A binder for this site on the ADF-H domain of Aedes aegypti twinfilin faced a mixed chemical problem. Along a helix and its adjoining loop, nonpolar side chains that favor burial sat beside charged ones that need water or a polar partner.

Target sequence: QTGIKANAELLKFFGKCKDGKTRVLKVSIENEELALVDHKAVKKDWEKDYDALVKPLVEDDVPCYILYRLDYKIPTGYAWLLLSWVPEAATVRQKMLYASTKATLKLEFGSSNIKEEINATTKEETTLKGYQKHKI

Starting nanobody, numbered sequentially rather than by an antibody scheme: QVQLQESGGGLVQAGGSLRLSCAASGSGITILVAGWYRQAPGKEREFVAAIDEGGRTIYRDSVKGRFTISRDNAKNTVYLQMNSLKPEDTAVYYCAADIRVGGSSPEYWGQGTQVTVSS

Folding the sequences together gives this model.
Amino acid sequence: QTGIKANAELLKFFGKCKDGKTRVLKVSIENEELALVDHKAVKKDWEKDYDALVKPLVEDDVPCYILYRLDYKIPTGYAWLLLSWVPEAATVRQKMLYASTKATLKLEFGSSNIKEEINATTKEETTLKGYQKHKI
Amino acid sequence: QVQLQESGGGLVQAGGSLRLSCAASGSGITILVAGWYRQAPGKEREFVAAIDEGGRTIYRDSVKGRFTISRDNAKNTVYLQMNSLKPEDTAVYYCAADIRVGGSSPEYWGQGTQVTVSS
Repeated sequence: QTGIKANAELLKFFGKCKDGKTRVLKVSIENEELALVDHKAVKKDWEKDYDALVKPLVEDDVPCYILYRLDYKIPTGYAWLLLSWVPEAATVRQKMLYASTKATLKLEFGSSNIKEEINATTKEETTLKGYQKHKI
Repeated sequence: QVQLQESGGGLVQAGGSLRLSCAASGSGITILVAGWYRQAPGKEREFVAAIDEGGRTIYRDSVKGRFTISRDNAKNTVYLQMNSLKPEDTAVYYCAADIRVGGSSPEYWGQGTQVTVSS
């Protein structure tokens, strides 16, 4: 546990991104805060959007969290996938930081909205094919 | 002149155990986060385990339940207890740590210790 929490911009966007128009957001830990780095709108259904929208957000050797909206609904809105990208080449500090901050991210976003979770250490695990292998 | 030095490697039969130590030397230093990586011949270096200042730990999935990382802050030493060793665990094991020295906390690496697990 690091005491790292979402900054004000990210907290505001957590509310806004559940409006049905946001497909994906990228969150990183910057200056000891969870920060919004980027987001993309819905274009097609969630499977067709996946590789096109997630691939540009995942940078080599740079950890991040990806919150990806699945198309099915739950009582609190849409279901979301949390993809934790922490590559093998990440430093010990980065690995510990992202592992210990994930629970705070889930709580602040809304744990009930996150229905699926993937911990990815290779680029293949960040693809739709990787998601499909994770399911089985 | 901060240095990390691994020790405790060697040859062991499958199913056996080894305990690796990583000692930090230097005056006025504090180990913050620390961890172990390993590299087998012809393969990329891979993460094994890490521990933070508060004692929280994370592990590579393939070693969970078999390896335990721990620390002794009084001795500025980090340990990796390796149980139920498999031939696949054969590698040079490297210690890495963020060490506070004055106003900065750079990352340091040890030179590695060989672990060989025979079948």

All structures and outcomes here were computed, and none was checked by experiment.

In the starting model, binder Val33 in CDR1, the first of the variable loops, lay against target Val92 and Arg93, while CDR2 covered target Lys95, Met96 and Ala99. The binder's framework also took part. Its Tyr37 hydrogen-bonded to the backbone of target Ala90 and Val92, and target Glu88 made a hydrogen bond with the binder's Phe47 backbone and a salt bridge with its Arg60. Each mutant was built on, and compared with, the best design so far, called the incumbent. All substitutions were in the binder.

## Mutant 1: Ile51Phe

Ile51Phe in CDR2 sharply decreased predicted affinity. The isoleucine had only grazed target Met96, and the mutant could not be placed reliably on the target. So marginal a contact did not explain the loss, though the larger ring may have disturbed the loop's own packing.

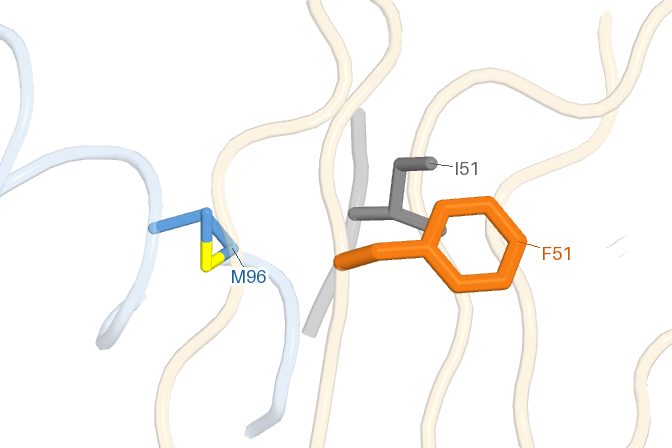
Ile51Phe near target Met96, with the old side chain in gray, the new one in orange and the target in blue. In every panel, a dashed line is a polar contact in that particular model; the text goes by what most predictions agree on, which may be fewer bonds.

## Mutant 2: Gly54Ala, Asp98His, Gly103Arg

Gly54Ala in CDR2, with Asp98His and Gly103Arg in CDR3, was predicted to be very harmful. Neither glycine had held a steady contact, and Asp98 had just brushed target Arg93. No dependable binding geometry emerged. Losing an acid near that arginine, or losing glycine's flexibility, could have contributed, but the effects were inseparable.

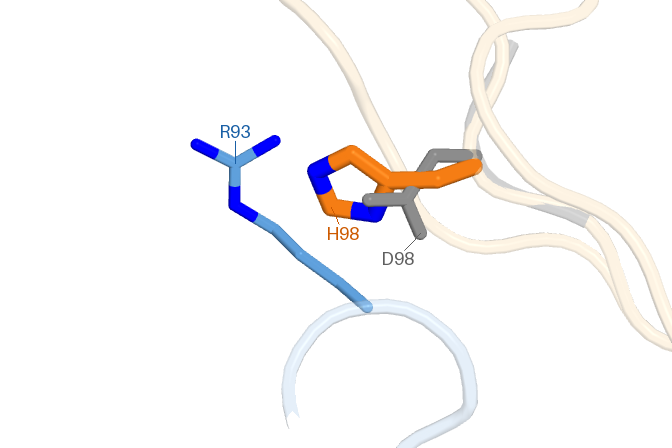
Asp98His near target Arg93, with the mutant laid onto the incumbent's pose.

## Mutant 3: Arg56Ile, Ile58Pro, Asp98Leu

With Arg56Ile and Ile58Pro in CDR2 and Asp98Leu in CDR3, predicted affinity decreased steeply. Arg56 had hydrogen-bonded to the backbone of target Gln1, and Ile58 had rested on target Lys95, Met96 and Ala99. The mutant's placement was uncertain. An isoleucine side chain cannot donate a hydrogen bond, proline constrains the backbone, and leucine offers no charge to target Arg93, so any of the three might have mattered.

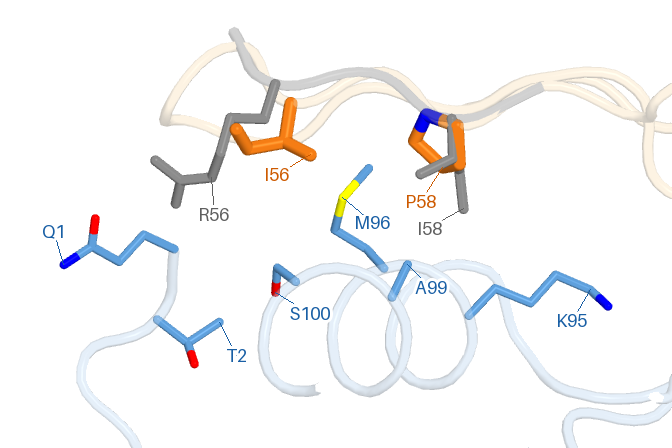
Ile58Pro and Arg56Ile overlaid on the incumbent's pose, near target Gln1, Lys95, Met96 and Ala99.

## Mutant 4: Asp52Tyr, Arg56Leu, Thr57Glu

The CDR2 substitutions Asp52Tyr, Arg56Leu and Thr57Glu together caused a large decrease in predicted affinity. Asp52 had lain against target Met96, which Thr57 touched lightly, and Arg56 had reached target Gln1. Without a trustworthy model of the new complex, crowding by the tyrosine remained only one possible cause.

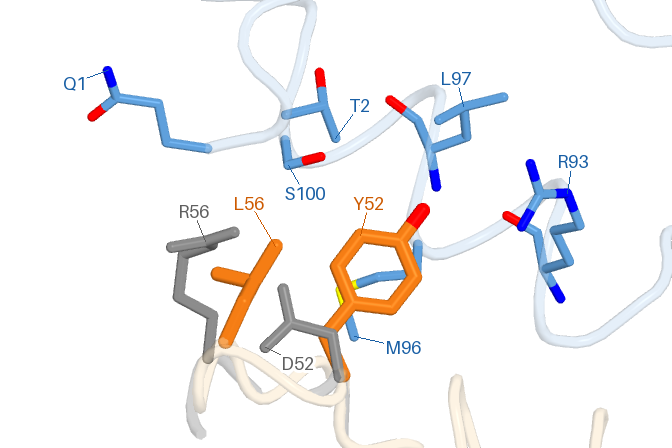
Arg56Leu and Asp52Tyr superimposed on the incumbent's pose, near target Gln1, Arg93, Met96 and Ser100.

## Mutant 5: Gly35Leu, Asp52Val, Ile58Tyr

Combining Gly35Leu in CDR1 with Asp52Val and Ile58Tyr in CDR2 was predicted to be strongly harmful. Gly35 had skimmed target Val92, while the other two positions shared target Met96. Added bulk at binder positions 35 and 58 may have held the helix away, although no reliable arrangement was found to show it.

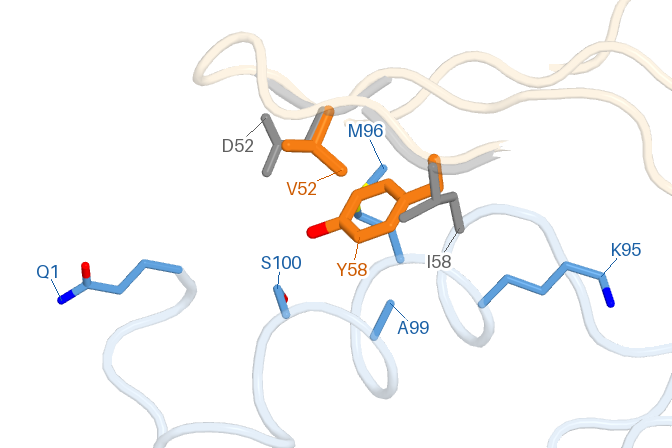
Ile58Tyr and Asp52Val set onto the incumbent's pose, beside target Lys95, Met96, Ala99 and Ser100.

## Mutant 6: Thr57Trp

Thr57Trp in CDR2 decreased predicted affinity. Threonine had made only glancing contact with target Met96, and with tryptophan the binding mode was unresolved, leaving the cause unclear. The starting design remained the incumbent.

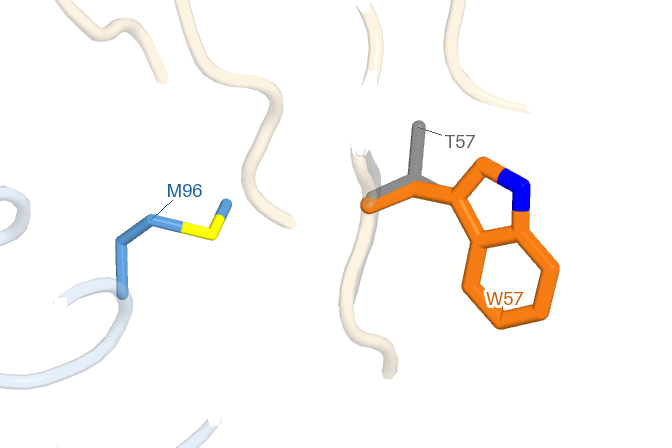
Thr57Trp beside target Met96.

## Mutant 7: Pro106Ala

Pro106Ala in CDR3 greatly increased predicted affinity, and this mutant became the incumbent. Neither residue touched the target steadily, but contacts changed elsewhere. Binder Asp98 gained a salt bridge with target Arg93, binder Glu107 a hydrogen bond to the backbone of target Val92, and binder Arg56 a hydrogen bond to target Ser100. Binder Tyr37 lost its packing against target Val92.

Proline's ring restricts backbone rotation, so removing it plausibly let CDR3 settle with its acidic side chains better placed. A residue can shape an interface without belonging to it.

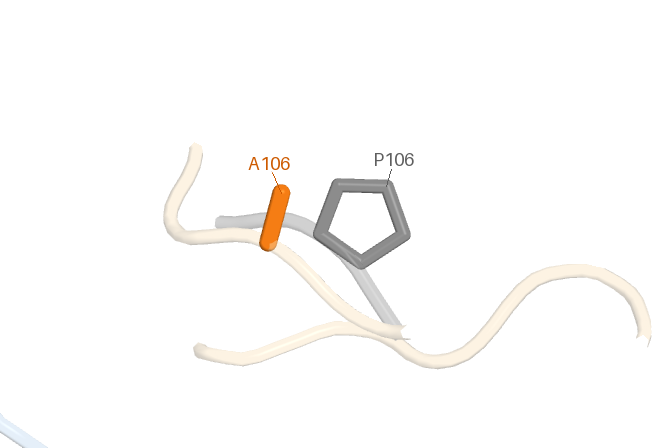
Pro106Ala, with no target residue near enough to be drawn.

## Mutant 8: Ala34Gly, Asp52Asn, Gly54Glu

Ala34Gly in CDR1, with Asp52Asn and Gly54Glu in CDR2, was predicted to be helpful, and all three were carried forward. Position 34 gave up a faint contact with target Val92, Asn52 lay against target Met96 as aspartate had, and position 54 still had no lasting contact. Binder Tyr37 gained a hydrogen bond to target Lys95. A neutral amide may suit a methionine neighbor better than a carboxylate, which is costly to strip of water, but no mutant isolated that substitution.

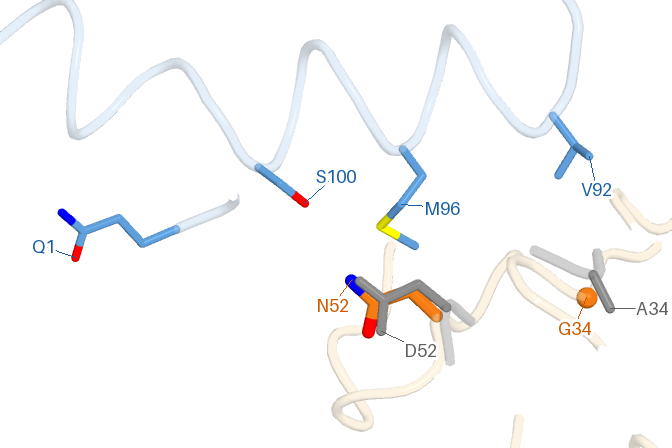
Asp52Asn and Ala34Gly with target Gln1, Val92, Met96 and Ser100.

## Mutant 9: Gly55Leu

Gly55Leu in CDR2 left predicted affinity about the same and was not kept. Neither glycine nor leucine engaged the target consistently, suggesting that there was room for a side chain but nothing for it to grip.

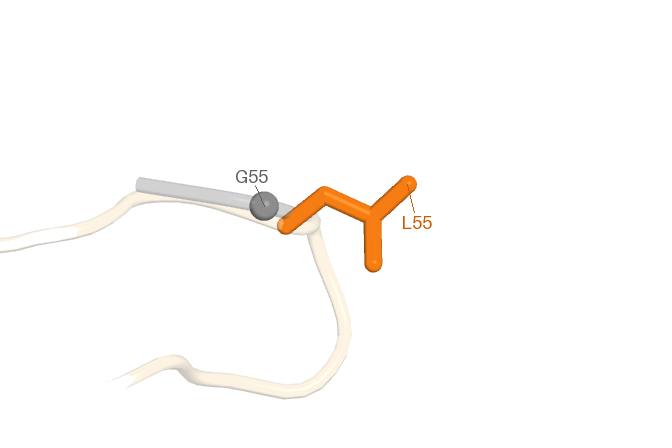
Gly55Leu, with no target residue within drawing range.

## Mutant 10: Ala97Ile

Ala97Ile, at the start of CDR3, was predicted to be harmful. Both side chains only just reached target Val92, so the contacts offered no explanation. The branched isoleucine may have fitted poorly at the base of the loop.

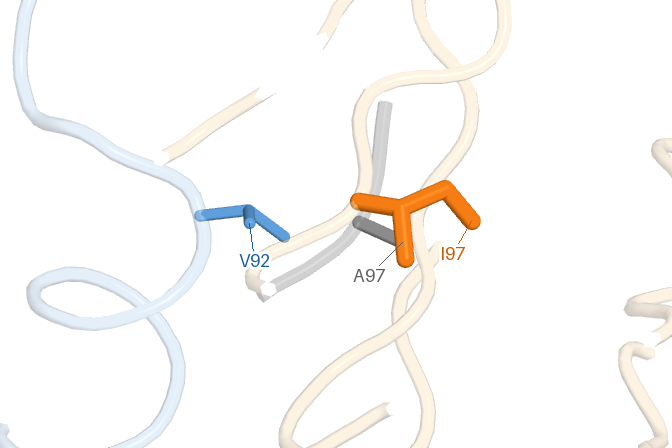
Ala97Ile near target Val92.

## Mutant 11: Arg56Tyr

With Arg56Tyr in CDR2, predicted affinity increased, giving a new incumbent. Arginine had leaned on target Met96 and Ser100 and hydrogen-bonded to the serine. Tyrosine kept that packing, extended it to target Ala99, and hydrogen-bonded to the Ala99 backbone instead. Its flat ring probably suited the methionine and the small residues nearby, while its hydroxyl could still serve a polar partner.

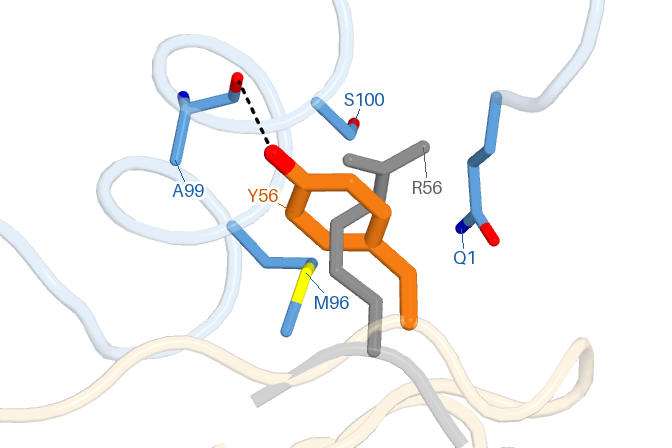
Arg56Tyr with target Gln1, Met96, Ala99 and Ser100.

## Mutant 12: Asp98Arg

Asp98Arg in CDR3 greatly decreased predicted affinity. In this incumbent, the aspartate sat against target Arg93, although the earlier salt bridge was no longer evident. Arginine kept the contact but brought two positive charges together, and binder Glu107 lost its packing against target Thr91. Repulsion was the likeliest cause, perhaps with a resulting shift in the loop.

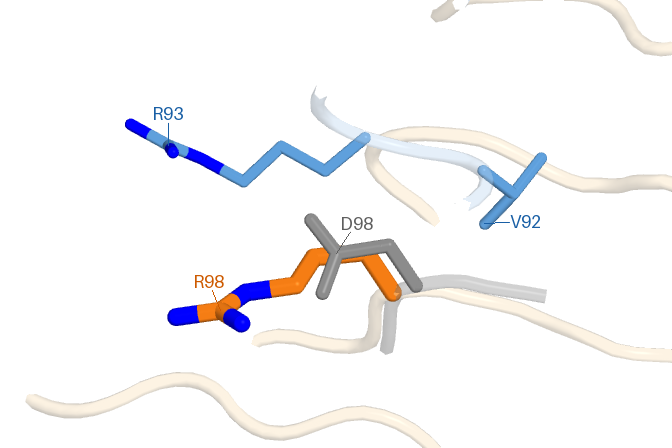
Asp98Arg beside target Val92 and Arg93.

## Mutant 13: Glu54Gly, Tyr56Arg, Asp98His

The CDR2 reversions Glu54Gly and Tyr56Arg, joined by Asp98His in CDR3, were predicted to be harmful. Position 54 had no stable contact either way, and histidine still lay against target Arg93. Arg56 recovered its hydrogen bond to target Ser100 but lost tyrosine's hold on target Ala99. That agreed with mutant 11, though the other substitutions may have shared in the loss.

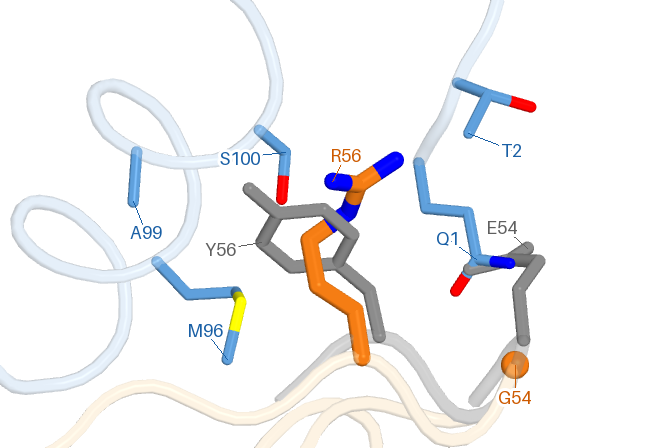
Tyr56Arg and Glu54Gly near target Gln1, Met96, Ala99 and Ser100.

## Mutant 14: Val33Ile

Val33Ile in CDR1 brought a large decrease in predicted affinity. Valine by now nestled against target Val92 and Met96, and isoleucine kept both while also reaching target Arg93. The contacts alone did not account for the result. The extra carbon may have overfilled a snug space, a reminder that touching more of the target need not mean fitting it better.

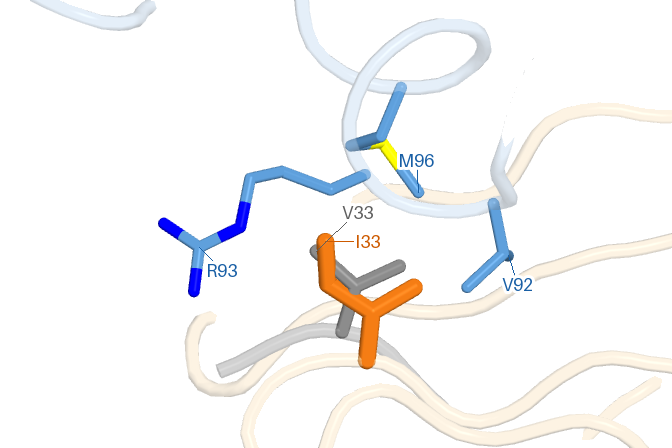
Val33Ile among target Val92, Arg93 and Met96.

## Mutant 15: Leu32Phe, Ile58Val, Glu107Asp

Leu32Phe in CDR1, Ile58Val in CDR2 and Glu107Asp in CDR3 were together predicted to be very harmful. Leu32 had no regular contact, but Ile58 had spanned target Lys95, Met96 and Ala99, and Glu107 had met target Thr91 and the Val92 backbone. The mutant yielded no convincing complex. Shortening both contacting side chains may have put their partners out of reach, although the phenylalanine could also have been responsible.

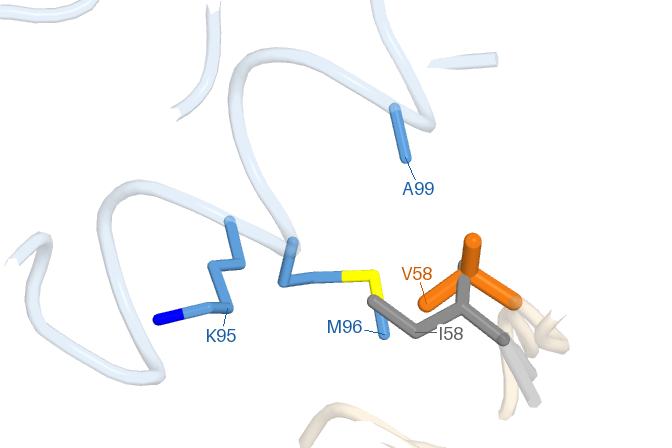
Ile58Val with target Lys95, Met96 and Ala99.

## Mutant 16: Glu107Leu

After Glu107Leu in CDR3, predicted affinity decreased. Glutamate had rested on target Thr91 and hydrogen-bonded to the backbone of target Val92, whereas leucine merely grazed that valine. Backbone amides at the start of a helix often lack partners, so this spot probably favored an acceptor, which leucine could not supply.

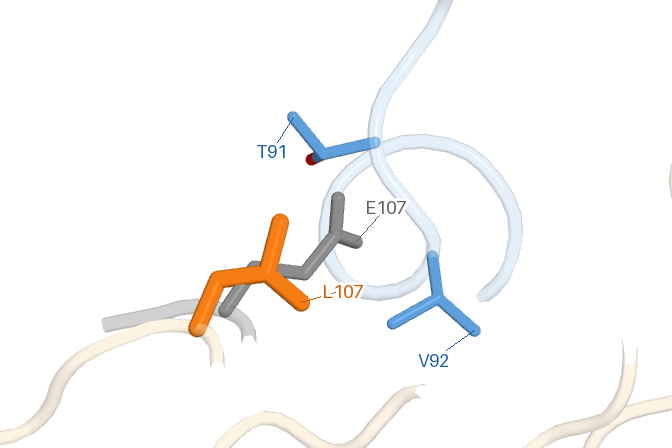
Glu107Leu beside target Thr91 and Val92.

## What the target favored

The best design overall was mutant 11, carrying Ala34Gly, Asp52Asn, Gly54Glu, Arg56Tyr and Pro106Ala. Its interface was modelled with confidence, and its predicted affinity was far above that of the starting design.

Final sequence: QVQLQESGGGLVQAGGSLRLSCAASGSGITILVGGWYRQAPGKEREFVAAINEEGYTIYRDSVKGRFTISRDNAKNTVYLQMNSLKPEDTAVYYCAADIRVGGSSAEYWGQGTQVTVSS

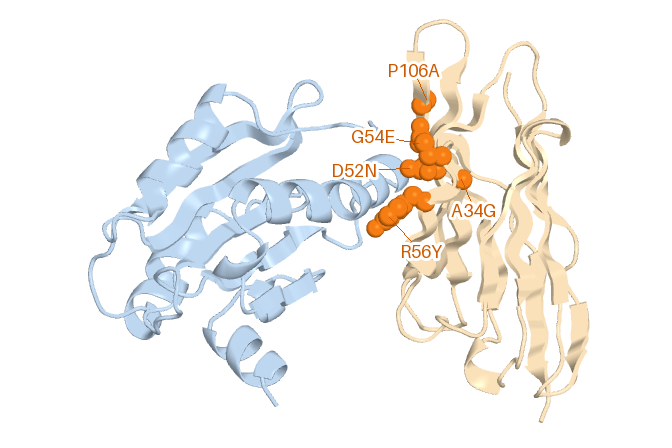
The final complex, with the target in pale blue, the binder in pale orange and side chains that differ from the start as orange spheres.

The predictions favored a close, uncharged cover over target Met96, formed by binder Val33, Asn52, Tyr56 and Ile58. Single substitutions supported valine over isoleucine at position 33 and tyrosine over arginine at 56, while positions 52 and 58 were only changed in combinations. Around this core, the models favored polar partners: binder Asp98 beside target Arg93, and binder Glu107 at the backbone of target Val92. The binder's framework added hydrogen bonds from Tyr37 to target Lys95 and from the Phe47 backbone to target Glu88, though neither position was varied.

Within the binder, the predictions strongly preferred alanine to proline at position 106. They argued against a positive charge at 98, a nonpolar side chain at 107, and the larger residues tried at 33, 51, 57 and 97.